An arginine on a loop of the target, an alphaproteobacterial FeoA family protein, places a positive charge just past the end of a strand whose backbone is available for pairing. The binder addressing this site is a 126-residue nanobody. All structures and binding outcomes here are computed, not measured.

Target sequence: MTARICLGDTPCGFCGTIAAITVDGAHNGIPPAEIERRLLELGFVEGARVEVLHEGPVGKDPIAVRVDNATIALRRREAMSILVV

Starting nanobody: EVQLVESGGGLVQAGDSLRLSCTASGRTSSDSPMAWFRQAPGKEREFVSVIIQGIGFTDYADSVRGRFSISADSAKNTVYLQMNSLKPEDTAVYYCAVPNEPAELIVDAASGYDHWGQGTQVTVSS

Computed backbone of the complex, before any changes:
Amino acid sequence: MTARICLGDTPCGFCGTIAAITVDGAHNGIPPAEIERRLLELGFVEGARVEVLHEGPVGKDPIAVRVDNATIALRRREAMSILVV
Amino acid sequence: EVQLVESGGGLVQAGDSLRLSCTASGRTSSDSPMAWFRQAPGKEREFVSVIIQGIGFTDYADSVRGRFSISADSAKNTVYLQMNSLKPEDTAVYYCAVPNEPAELIVDAASGYDHWGQGTQVTVSS
Repeated sequence: MTARICLGDTPCGFCGTIAAITVDGAHNGIPPAEIERRLLELGFVEGARVEVLHEGPVGKDPIAVRVDNATIALRRREAMSILVV
Repeated sequence: EVQLVESGGGLVQAGDSLRLSCTASGRTSSDSPMAWFRQAPGKEREFVSVIIQGIGFTDYADSVRGRFSISADSAKNTVYLQMNSLKPEDTAVYYCAVPNEPAELIVDAASGYDHWGQGTQVTVSS
């Protein structure tokens, strides 16, 4: 019923709900717990509504997403850590 | 070091238009968010508009949506804010801003921005 997918794999215009943050390794020397903390601080908490507003060409950062009423610029790598339904 | 210089402010009457410019020096990336904020006397700095030129993204505060338009000329490292149908409540000092990091920020919040211009005054008389 509710398949979990990575936010970074969703197309422009996707709307969904944050299910979890799953960081599977350090990014640029930043520990997974710190990456998770930063994403939570930006508003990516379980149950928050998310909409993919725009993305650039493959490999180009950032992408723009809306979480509830805030607009967030993210790297694609970070969006892969965010599971949505 | 990034430096931002705003221009184009002035005194106008309600219903008039103005175009603000923000020219960046020391920064050439079209991937970075570049935003306009404004601050009226006695109020907190509020989001107006943002552009991320490299991905073709623009957004606006609800209070200006449909009246203001943001654009960029990457050849000149300049961002413009076209302000139409100005109202007395648009009176404020307008600032442009850019972050150190072009990602991991709330683009419509002032706290996400590290470099700010000096501001340009816009005054709209009734």

Numbering is sequential along each chain, with no antibody scheme. The arginine is the target's R75, salt-bridged at the start by E101 in the binder's CDR3. Further along that loop, E104 and L105 pair their backbone with target A73, and V107 with target T71. CDR2 lies over the target's H54 and P62, while binder D31 and D59 form salt bridges with target K60 and R66, respectively. Every edit is to the binder.

## Design 1: positions 55 and 105

I55V with L105F computes as strongly negative for binding against the starting design. Binder I55 lay along target H54, E55 and G56, and L105 paired its backbone with target A73. Valine shortens one side chain and phenylalanine enlarges the other, but the variant has no reliable pose to show which matters.

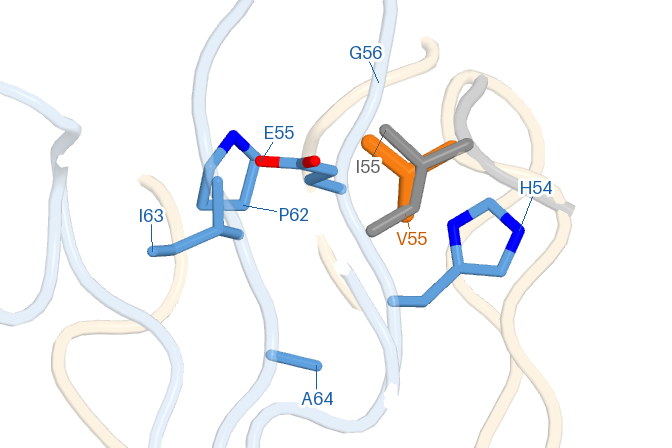
I55V laid onto the earlier pose, with the old side chain gray, the new one orange, and target residues including H54, E55 and G56 blue. Each close-up shows one of several predicted models, with close polar atoms joined by dashes; the text follows the consensus of the predictions, so the two can differ.

## Design 2: positions 55 and 107

I55L and V107H leave the predicted hold much looser than in the starting design. Binder V107 rested against target T71 and A73. Its branched side chain favors strand geometry, which histidine may support less well, though no dependable pose confirms this or excludes an effect of I55L.

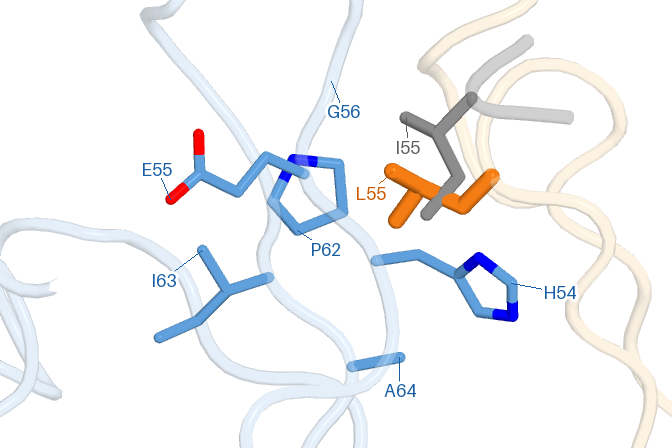
I55L beside target H54, E55, G56 and P62.

## Design 3: positions 101 and 108

With E101H and D108E, binding is expected to decrease relative to the start. Binder E101 paired with target R75, whereas D108 only grazed target N69 and T71. The new placement is uncertain, but a mostly neutral histidine would plausibly forfeit that charge pairing.

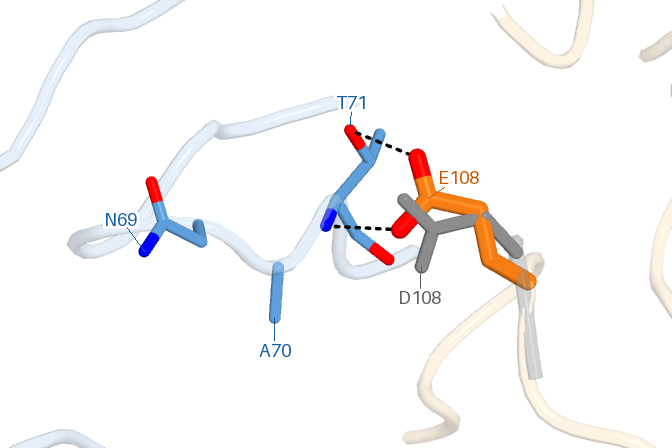
D108E near target N69, A70 and T71.

## Design 4: positions 30, 54, 56 and 105

By the model's reckoning, S30Y, G54E, G56S and L105W make a far weaker binder than the start. The first three positions had little or no target contact, and binder L105 bonded through its backbone. Tryptophan may crowd that pairing, or replacing glycines may strain CDR2; the pose is too uncertain to say.

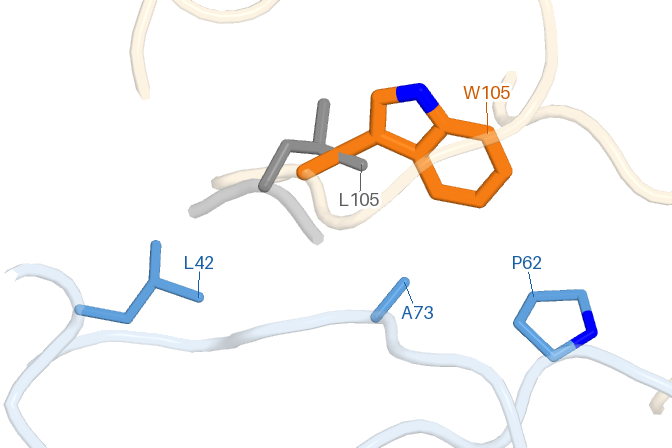
L105W with target L42, P62 and A73.

## Design 5: positions 55, 57, 103 and 106

For I55M, F57Y, A103G and I106A, the model expects binding to fall sharply from the starting level. Binder A103 sat against target L74 and R75, and I106 against target I72. Trimming both could remove useful nonpolar surface, but the CDR2 packing residues change too, and no clear arrangement emerges.

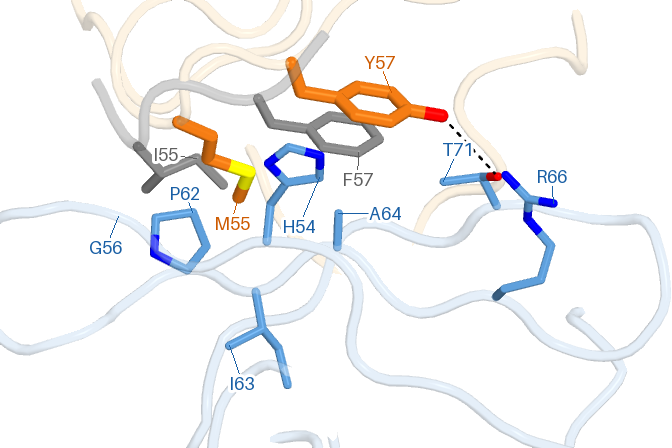
I55M and F57Y among target H54, P62, A64 and T71.

## Design 6: positions 30, 56, 57 and 105

For the starting binder, S30L, G56E, F57L and L105V together hinder predicted binding. The ring of binder F57 spanned target L53, H54, A64 and T71, and leucine offers less surface. With four edits and no trustworthy pose, however, the cause stays open.

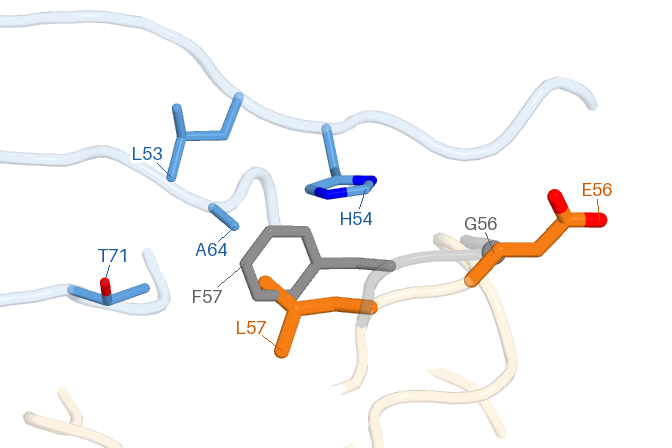
F57L and G56E near target L53, H54, A64 and T71.

## Design 7: positions 103 and 106

Computed against the start, A103L with I106L is strongly negative for binding. The original side chains lay along the target stretch from I72 to R75. Both replacements stay hydrophobic, so size or branching is the likelier difficulty, although the variant cannot be placed reliably.

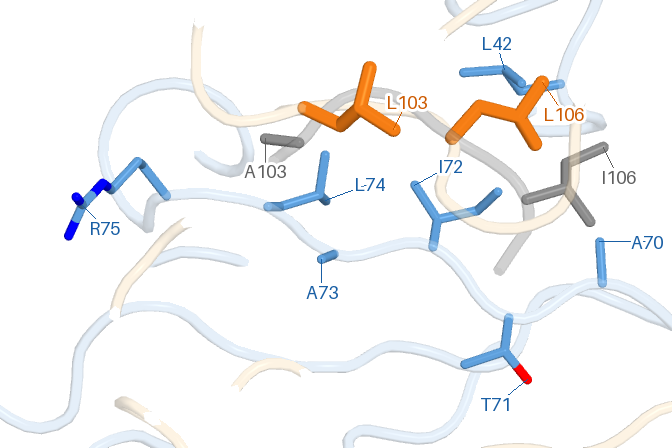
A103L and I106L along target I72, A73, L74 and R75.

## Design 8: positions 52, 54, 56 and 104

I52V, G54L, G56R and E104H leave the modelled grip far looser than at the start. Binder I52 touched target P62, and E104 sat near the like charge of target E78. Histidine should ease that repulsion, but any benefit may be swamped by the CDR2 changes. The new contacts are unresolved.

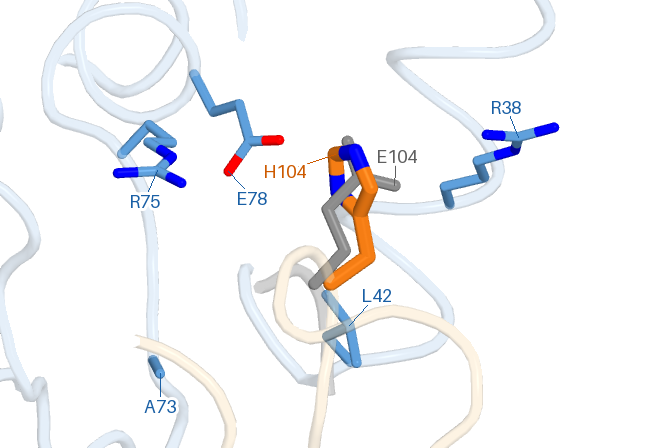
E104H among target R38, L42, R75 and E78.

## Design 9: positions 30 and 57

Once S30L and F57W are introduced, binding is expected to drop far below the starting level. Binder S30 had no lasting target contact, so suspicion falls on fitting a larger ring between target L53, H54, A64 and T71. No settled pose tests that idea, and the start remains the best design so far.

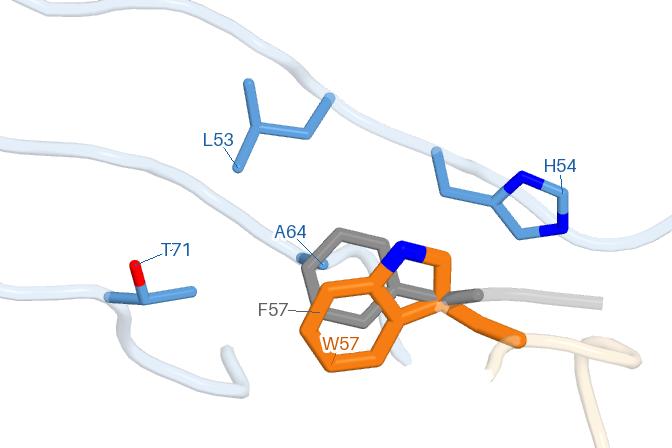
F57W against target L53, H54, A64 and T71.

## Design 10: positions 106 and 112

The model rates the I106H and G112D variant a much stronger binder than the start. Binder H106 keeps the contact with target I72, reaches target L42 and hydrogen-bonds to its backbone, which an isoleucine side chain cannot do. Binder E104 also gains contacts with target L42, L74 and R75, and its charge clash with E78 eases.

Binder D112 makes no persistent contact here, so histidine looks the likelier contributor, though neither edit is tested alone. Both are carried forward in the new best design so far.

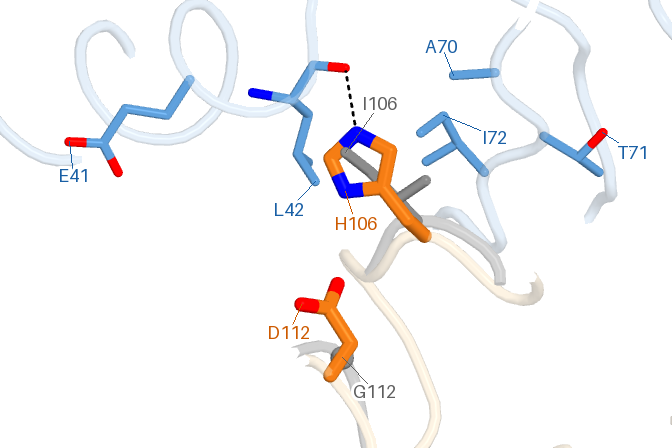
I106H and G112D with target E41, L42, A70 and I72.

## Design 11: positions 55 and 103

For I55T and A103W, the model expects binding to fall steeply from design 10. Binder T55 loses isoleucine's contacts with target H54, and W103 trades target L74 for P62. The salt bridges from binder D31 and E101 also disappear, suggesting a disturbance well beyond the edited positions.

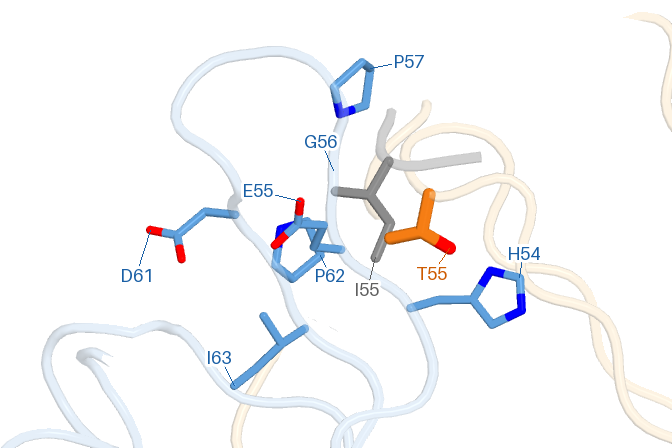
I55T beside target H54, E55, G56 and P62.

## Design 12: positions 55 and 102

In design 10, I55R with P102A greatly hinders predicted binding. Binder I55 fitted against target H54, G56 and P62, while P102 only brushed the target. A long, charged arginine probably suits that patch poorly, but there is no credible pose to inspect.

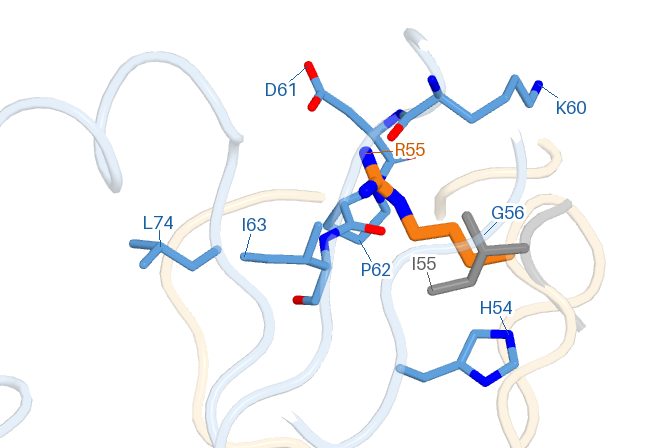
I55R laid onto the earlier pose, near target H54, G56, K60 and P62.

## Design 13: positions 55, 104, 107 and 108

I55V, E104M, V107I and D108Y compute as negative for binding against design 10. Locally they look reasonable: binder M104 reaches the target helix at R38 and L39, I107 adds target I72, and Y108 hydrogen-bonds to target T71. However, V55 leaves target P62, and the salt bridges to target K60 and R66 vanish, along with binder H106's hydrogen bond. Those losses may outweigh the gains.

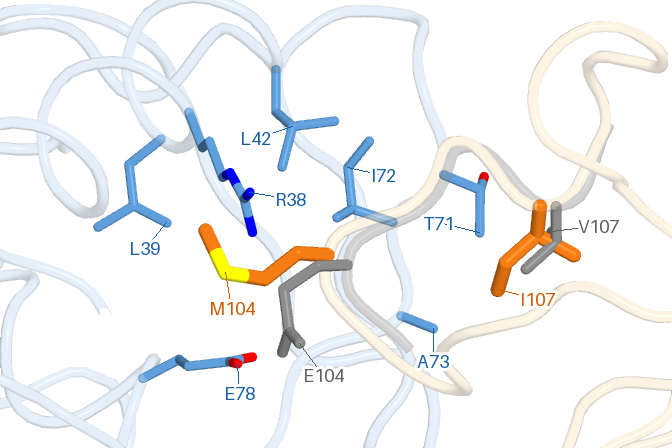
E104M and V107I with target R38, L39, L42, T71 and I72.

## Design 14: positions 31, 55, 59 and 103

D31N, I55V, D59Q and A103G leave the predicted hold much looser than in design 10. The new amides exchange salt bridges for hydrogen bonds to target D61 and T71. Binder V55 again loses target P62, G103 scarcely reaches the surface, and E104 returns toward the charge of target E78. Thinner packing and poorer charge pairing could both contribute, despite a new bridge from E104 to target R38.

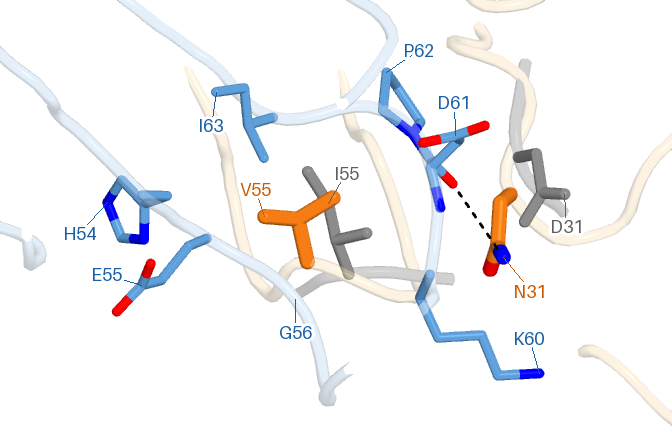
I55V and D31N near target H54, G56, K60 and D61.

## Design 15: positions 31, 55, 102 and 103

With D31Q, I55W, P102R and A103Y, binding is expected to decrease greatly from design 10. Glutamine removes the charge that paired with target K60, and three bulky side chains replace compact ones near target P62 and R75. Crowding is plausible, but the model finds no convincing placement.

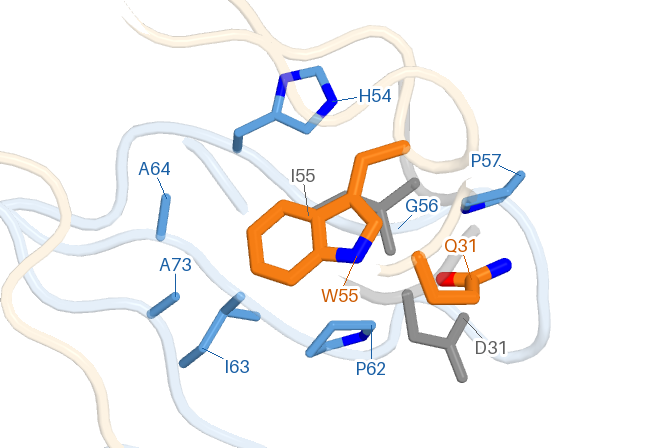
I55W and D31Q with target H54, G56, P57 and P62.

## Design 16: positions 57, 102, 103 and 104

By the model's reckoning, F57L, P102V, A103S and E104L give a stronger binder than design 10. Where proline hardly touched, binder V102 nestles against target P62 and A73 and makes a backbone hydrogen bond to R75. S103 swaps alanine's packing for a hydrogen bond to target E78. L104 keeps the backbone pairing with target A73 and covers R38, L39, L42 and L74, a largely greasy patch beside E78 that likely suits leucine better than an acid.

Binder L57 retains only target H54, and both the bridge to target R66 and binder H106's hydrogen bond go, so the CDR3 gains apparently compensate. All four edits pass into the new best design so far.

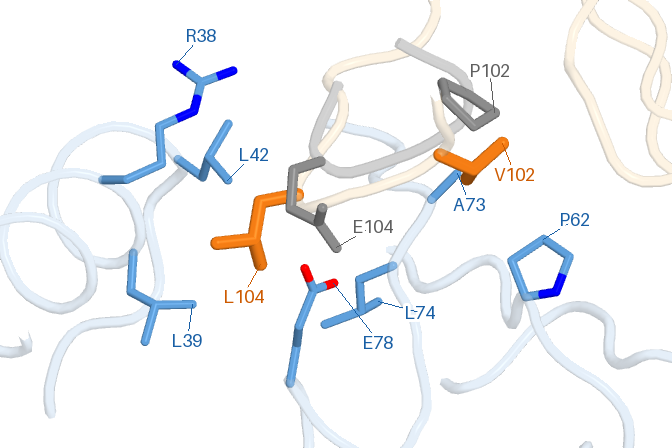
E104L and P102V among target R38, L39, L42, P62 and A73.

## Design 17: positions 52, 57, 102 and 103

For I52L, L57P, V102I and S103G, the model expects a large fall in binding from design 16. Binder position 52 stays marginal, P57 nearly loses target H54, and G103 gives up the hydrogen bond to target E78. I102 still touches target P62 but loses A73 and the hydrogen bond to R75. The losses probably add up.

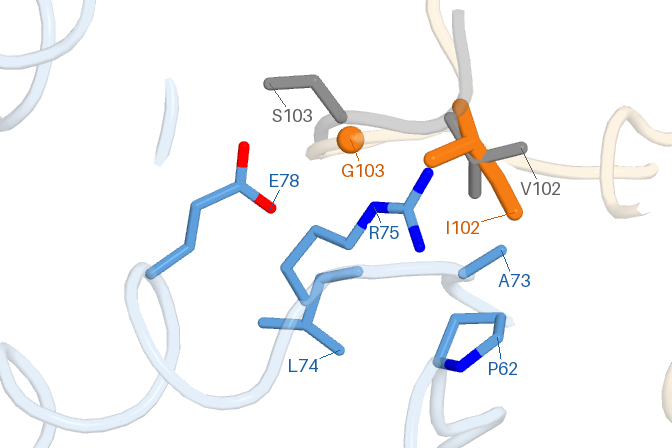
V102I and S103G beside target P62, A73, R75 and E78.

## Design 18: positions 31, 54, 101 and 108

Added to design 16, D31L, G54S, E101D and D108R help predicted binding. Binder L31 meets target P62 as aspartate did, perhaps offering the proline ring a more suitable nonpolar partner. D101 preserves the bridge to target R75, S54 only skims the surface, and R108 makes no stable contact. The contacts change too little to explain the gain. All four edits are kept.

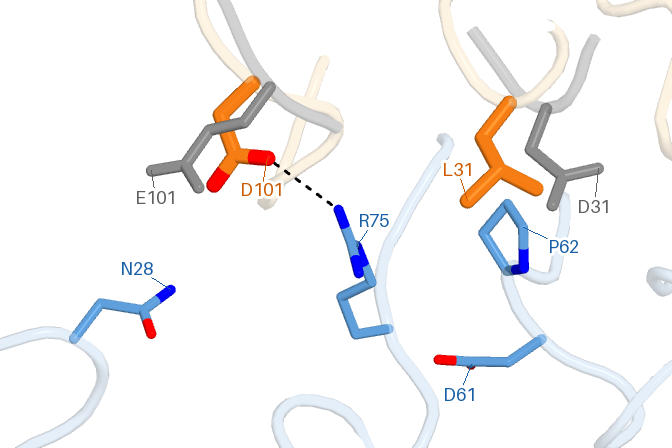
D31L and E101D with target N28, D61, P62 and R75.

## The resulting binder

Design 18 is the best overall, predicted to bind far better than the start, with a confidently modelled interface. It carries D31L, G54S, F57L, E101D, P102V, A103S, E104L, I106H, D108R and G112D.

Final sequence: EVQLVESGGGLVQAGDSLRLSCTASGRTSSLSPMAWFRQAPGKEREFVSVIIQSIGLTDYADSVRGRFSISADSAKNTVYLQMNSLKPEDTAVYYCAVPNDVSLLHVRAASDYDHWGQGTQVTVSS

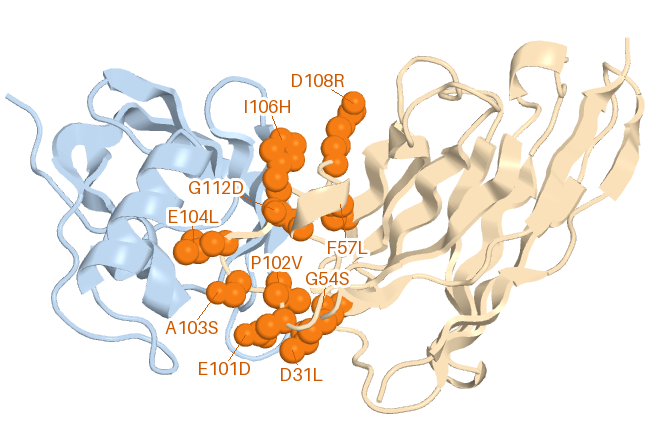
The whole final complex, with the target pale blue, the binder pale orange and side chains that differ from the start as orange spheres.

## What the target wants

The predictions favor a CDR3 that pairs its backbone with the target strand, through binder 104 and 105 at A73 and binder 107 at T71. Around that core they favor an acid at 101 for target R75, valine at 102 for target P62 and A73, and a small hydrogen-bond donor at 103 for target E78. Leucine at 104 meets the target helix and L74, histidine at 106 lies over target A70 and I72, and aspartate at 112 bridges to target R38 in the final model.

Outside CDR3, they favor isoleucine at 55 over target H54 and P62, flanked by leucines at 31 and 57. The original salt bridges to target K60 and R66 appear dispensable when other contacts compensate.

The predictions disfavor every design that replaces binder I55 or L105, or puts glycine or a bulky residue at 103. Because edits always come in groups, these are patterns across designs and do not isolate any single side chain.